The target was Internalin E from unclassified Porticoccaceae, possibly a single domain of it.

Target sequence: MSLSYRPFACRHLMMSLILSLLLVTGCDRYTVTLNQQPIYTPKVIYSGYQIADPALASCVKITLTEAKITQPEQLELLNCSFAGITDLSGIELFSQLKTVNLNSNQLTEIKALLFLGELRQVNLSENPSISCTDVRALGTLLKDASIAAPVCN

Starting minibinder: SLIIIIIIIMIIQAIIFKRRLRRLERRFERDQRRNREQGNELMRRQTKRNFERHVKKMKKQFKIAMLLNIYTIILLQ

Predicted complex (target, then binder):
């Protein structure tokens, strides 16, 4: 019997091929949180934030845990490079951020950064679809800050 | 015939994966060069850790895709 009896095997083949193509072409929306460090601390780590993007939420959780942050005002440095972040909503809560590295993400809008008046260093490089209007607005508001971003003409 | 098509698709997927990995490595080196010029050792270590985690995710996704293709070939036997 050299041939399959039913076209249902063809549908299964098509579904398998489609699934494999989706994995290779870089659908990185679902975060796998594999780096859960067993860090024991007697202090309660701050967890009262609402972040819609799972990649940003995972990066923030790791950062707060490693720095032993118990109040949002204590967070001054956030490095979420290479994390696959698309949405910065919720980052506004960390009003004392001075250094933010968001290099090599998939950001399009950065309006949430406009609420962070204490920023001194921002790295937005390698975000190919980033809004140049928002980058210019950020540069205007943060005159003393070093902002690395894609070239906007 | 169908098996040959799947093998060709696997080759194409490997080429795409290698291209994506090379682009990502170039971006990482550029960011690390910036971090070295600024003298920020903490940022350099954190960026390396973030990059390695991202590469590990990409390799896992590629491995799963290849296993699905192999499973499909076995079913066609």

Nothing was measured; all structures and effects on binding were predicted by a model.

The first trial put leucine in place of the binder's Ile6, phenylalanine in place of Leu42 and glycine in place of Ala65. Predicted affinity came out behind the parent sequence, and no reliable complex emerged. Ile6 and Leu42 had only grazed the target, whereas Ala65 had rested against its Ser20 and Leu23. Glycine may have removed that support and loosened the helix, though no substitution was tested alone.

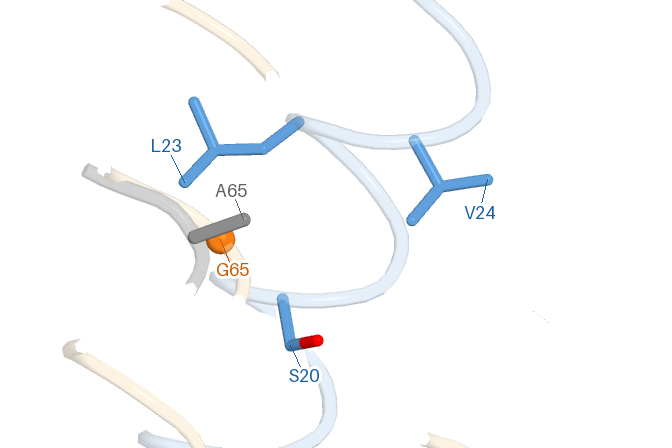
Glycine in place of Ala65 near target Ser20, Leu23 and Val24, with the old side chain gray, the new orange and target residues blue. Here and below, any dashes link polar atoms that lie close in one sampled model; the text goes by what most predictions agree on, which may be fewer bonds.

Aspartate in place of Asn50 was examined next. Predicted binding was greatly diminished, leaving no dependable pose. Asn50 had hydrogen-bonded to the backbone and side chains of target Asn79 and Ser81. Aspartate has the same shape but is charged and cannot donate hydrogen bonds, which probably broke this network.

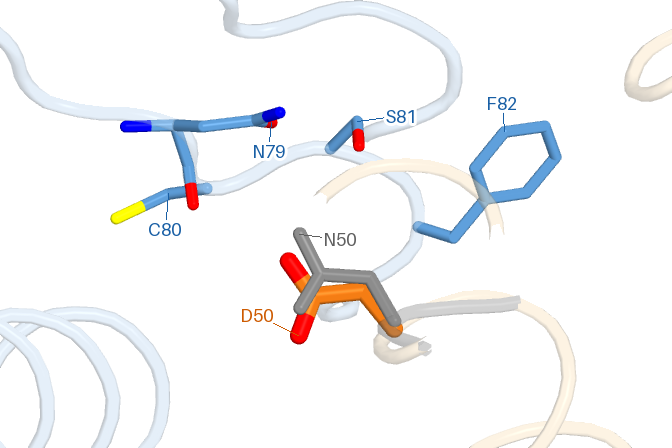
Aspartate in place of Asn50, overlaid on the earlier pose beside target Asn79, Ser81 and Phe82.

With tryptophan in place of Phe28, the modelled variant was seemingly a weaker binder. Phe28 had lain against target Phe82, and the variant could not be placed confidently. The larger ring may not have fitted among the other binder side chains gathered there.

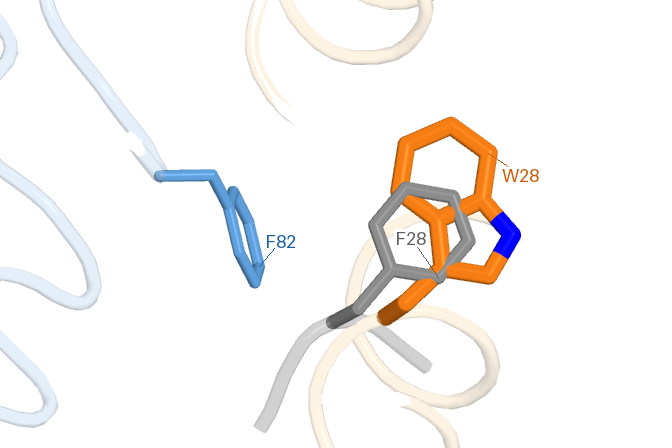
Tryptophan in place of Phe28, beside target Phe82.

As for glutamine in place of Leu75, the variant was predicted to bind much like the parent sequence. Leucine had only brushed target His12, and glutamine made no lasting contact, suggesting that this position contributed little. The substitution was not kept.

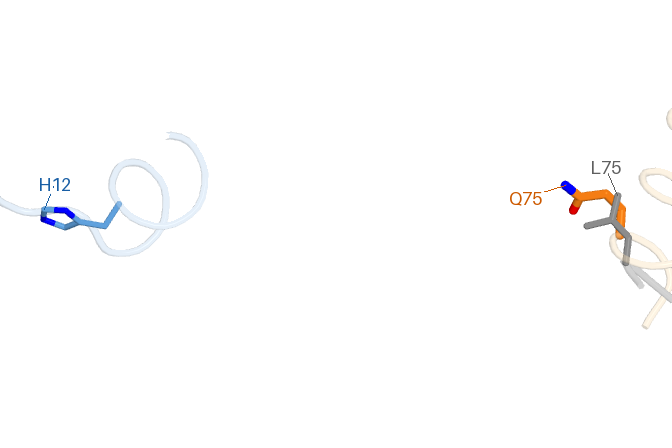
Glutamine in place of Leu75, near target His12.

Another trial combined leucine in place of Gln13, glutamine in place of Asn50 and phenylalanine in place of Gln61. Computed affinity fell far behind, without a reliable pose. Gln61 had scarcely reached target Leu23, but Gln13 had hydrogen-bonded to target Ser20 while lying against Leu21 and Val24. Leucine cannot make that bond, and glutamine may have been too long for the Asn50 network; their effects could not be separated.

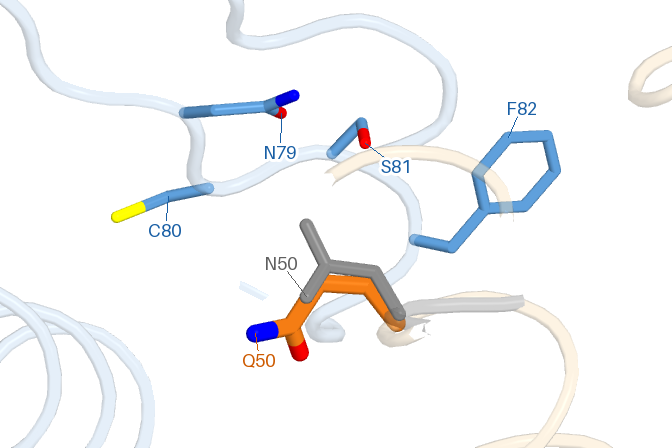
Glutamine in place of Asn50, overlaid on the earlier pose beside target Asn79, Ser81 and Phe82.

Phenylalanine in place of Leu68 left predicted binding essentially unaffected. The ring retained leucine's contact with target Leu19 and also reached Ser16, while binder Ile64 lost touch with target Leu23. Gain and loss may have cancelled, and leucine stayed.

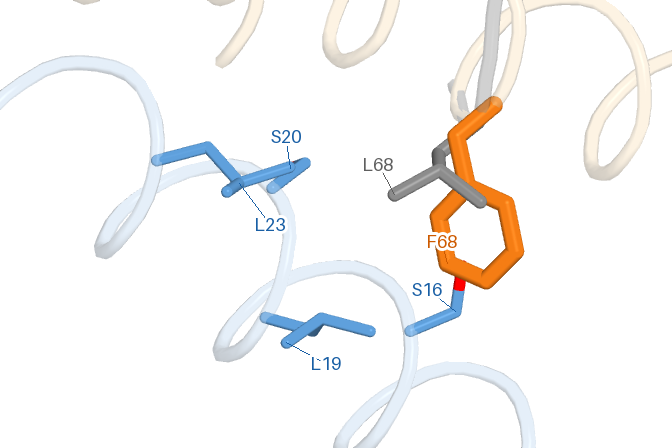
Phenylalanine in place of Leu68, beside target Ser16, Leu19, Ser20 and Leu23.

Modelled with alanine in place of His54, the binder appeared stronger, and this variant became the parent sequence. Histidine had pressed against target Phe82, which alanine hardly reached. The contacts alone did not explain the gain, although removing a bulky, polar ring may have eased crowding.

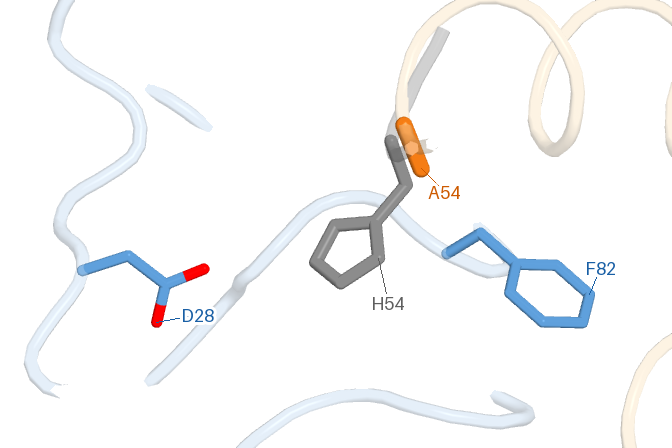
Alanine in place of His54, with target Asp28 and Phe82.

With phenylalanine in place of Arg49, the binder was predicted to hold the target far more loosely, and no credible pose remained. Arg49 had formed a salt bridge with target Glu66. An uncharged ring could not replace that pairing, the likely reason for the loss.

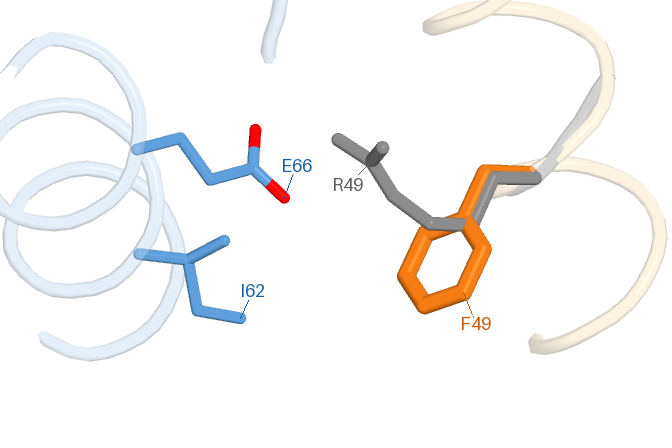
Phenylalanine in place of Arg49, overlaid on the earlier pose beside target Ile62 and Glu66.

The next trial brought alanine in place of Leu21, tyrosine in place of Phe51 and arginine in place of Lys57. Predicted affinity came out ahead, and all three were carried forward. Binder position 21 had no stable target contact before or after, and tyrosine lay against target Phe82 as phenylalanine had. Lysine had merely skimmed target Asp28 and Arg29, whereas arginine met Thr31 and hydrogen-bonded to the Phe82 backbone. That bond was a plausible contributor, but no variant isolated it.

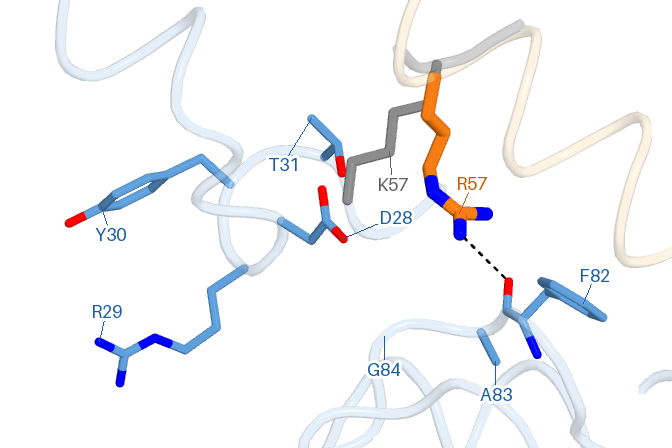
Arginine in place of Lys57, with target Asp28, Arg29, Thr31 and Phe82.

Aspartate in place of Thr47 sharply diminished predicted binding, and the complex could no longer be modelled reliably. Threonine had hydrogen-bonded to target Asn79 while nestling against Phe82. Aspartate lacks both its hydroxyl and its methyl group, and probably forced a charge against the aromatic ring.

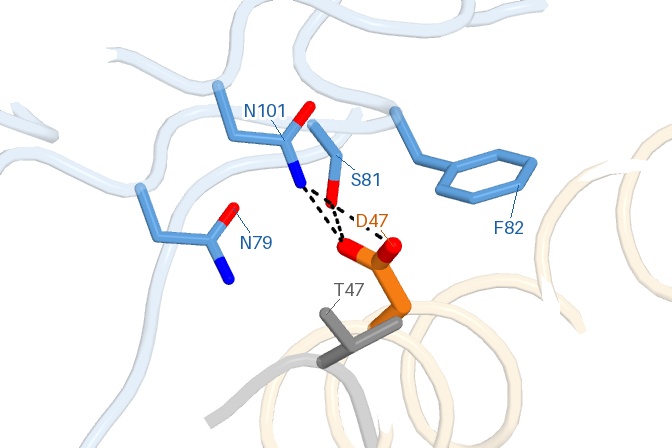
Aspartate in place of Thr47, among target Asn79, Ser81, Phe82 and Asn101.

The variant with methionine in place of Leu24 was modelled as a weaker binder. Both side chains touched target Phe82. Elsewhere, binder Leu42 gained contact with target Leu77, but binder Arg20 lost its hydrogen bond to the backbone of target Val24. Branched leucine may have seated the first helix better than flexible methionine.

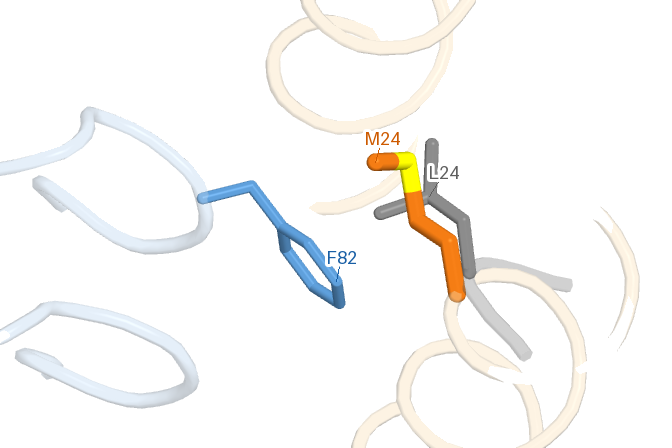
Methionine in place of Leu24, beside target Phe82.

As for methionine in place of Leu68, binding was expected to be about as tight as in the parent sequence. Like phenylalanine earlier, methionine touched target Ser16 as well as Leu19, and binder Arg34 gained a hydrogen bond to target Ser125. The position seemed to accept various large hydrophobic residues, and leucine was retained.

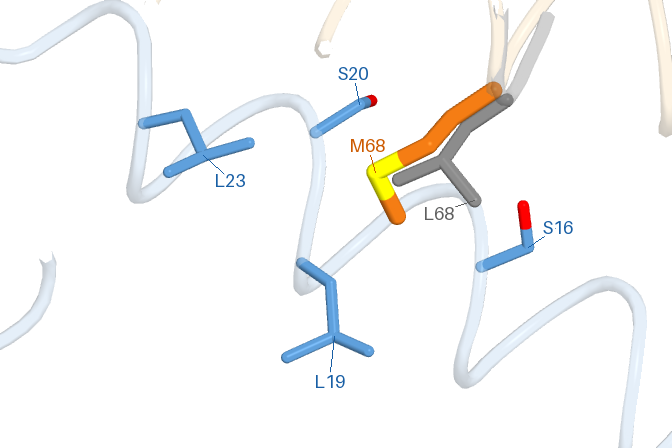
Methionine in place of Leu68, beside target Ser16, Leu19, Ser20 and Leu23.

A further trial introduced threonine in place of Ile9, tyrosine in place of Arg34 and glutamate in place of Arg53. Computed affinity came out far behind, with no trustworthy pose. Ile9 had leaned on target Leu17 and Arg34 on target Asn123, while Arg53 had lightly touched target Gln36 and Ile62. Reduced hydrophobic contact or the shift toward negative charge could have mattered, but no single substitution could be blamed.

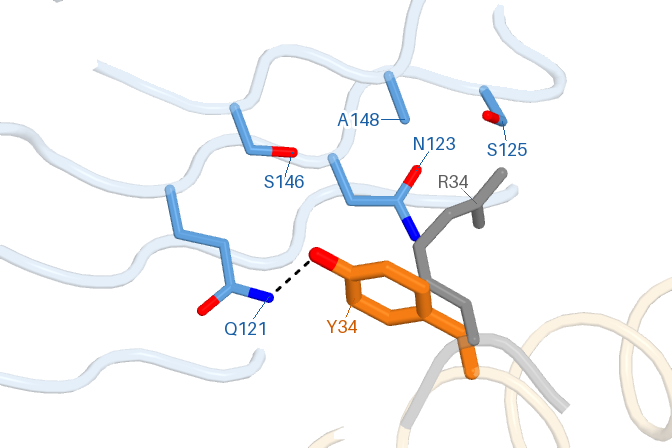
Tyrosine in place of Arg34, near target Gln121, Asn123 and Ser125.

Alanine in place of Asp31 enhanced predicted binding and joined the parent sequence. Aspartate had hydrogen-bonded to target Asn101 and Asn123 and touched Asn103; alanine met Phe82 instead. Binder Met43 also lost a backbone hydrogen bond with target Asn79. The lost bonds may not have repaid the cost of burying a charge, while alanine offered a small nonpolar surface and suits helices.

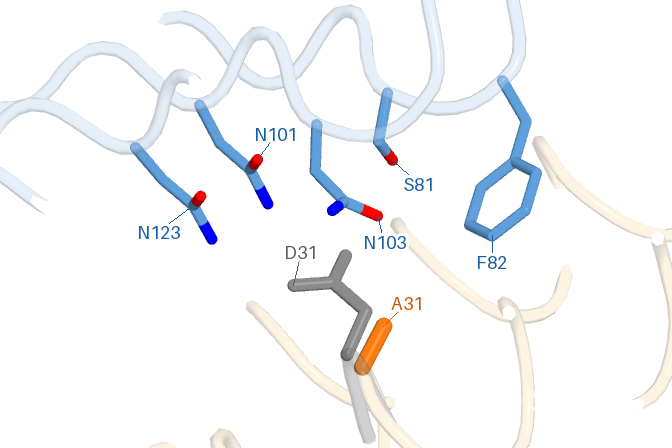
Alanine in place of Asp31, with target Phe82, Asn101, Asn103 and Asn123.

With proline in place of the new Ala31, the modelled variant was seemingly a far weaker binder. Alanine's contact with target Phe82 gave way to an uncertain pose. Proline is also small and nonpolar, but lacks a backbone amide hydrogen and probably distorted the first helix.

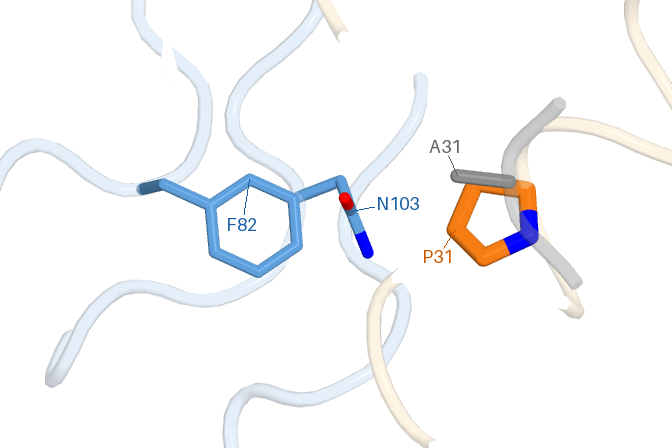
Proline in place of Ala31, near target Phe82 and Asn103.

With methionine in place of Gln46, the variant was predicted to bind about as well as the parent sequence. Methionine preserved the contact with target Asn79 and added Leu77, while binder Leu68 lost its backbone hydrogen bond with target Ser16 and its contact with Ser20. These changes may have balanced out, and glutamine was kept.

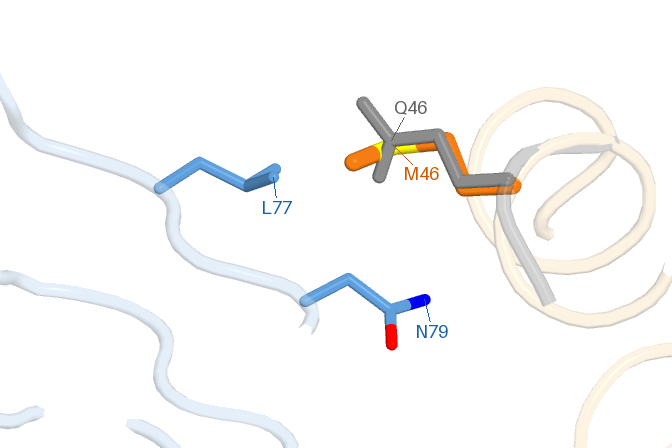
Methionine in place of Gln46, beside target Leu77 and Asn79.

The best design carried Ala21, Ala31, Tyr51, Ala54 and Arg57. It was predicted to bind far better than the starting minibinder, with a confidently modelled interface.

Final sequence: SLIIIIIIIMIIQAIIFKRRARRLERRFERAQRRNREQGNELMRRQTKRNYERAVKRMKKQFKIAMLLNIYTIILLQ

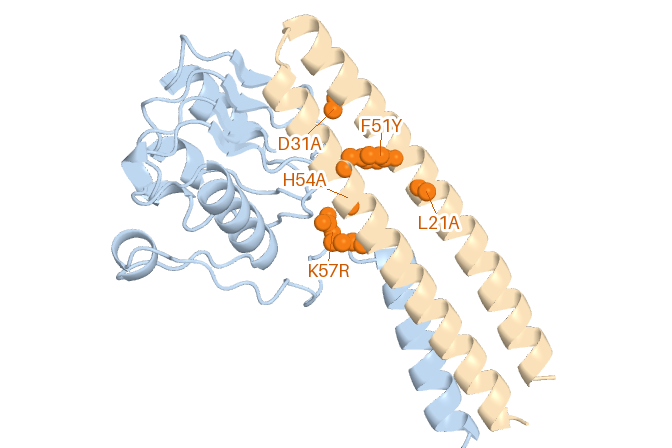
The final complex, with the target pale blue, the binder pale orange and side chains differing from the start as orange spheres.

The predictions favored a binder that surrounded target Phe82 with well-fitted, uncharged side chains: leucine at 24, phenylalanine at 28, an aromatic ring at 51 and alanine at 31 and 54. Beside these, they favored Thr47 and Asn50 for hydrogen bonds to the target's Asn79–Ser81 stretch, and Arg49 opposite target Glu66. Binder Arg57 bonded to the Phe82 backbone, and Arg27 and Arg30 paired with target Glu126, though none was tested alone.

Along the target helix from Leu13 to Val24, the modelled interface combined hydrophobic contacts from binder Ile16, Ile64, Ala65 and Leu68 with hydrogen bonds from Gln13, Arg20, Asn69 and Thr72. Binder positions 46, 68 and 75 tolerated the substitutions tried. The predictions argued against aspartate at 31, 47 or 50, loss of the positive charge at 49, proline at 31, and methionine at 24 or extra bulk at 28 and 54 around target Phe82.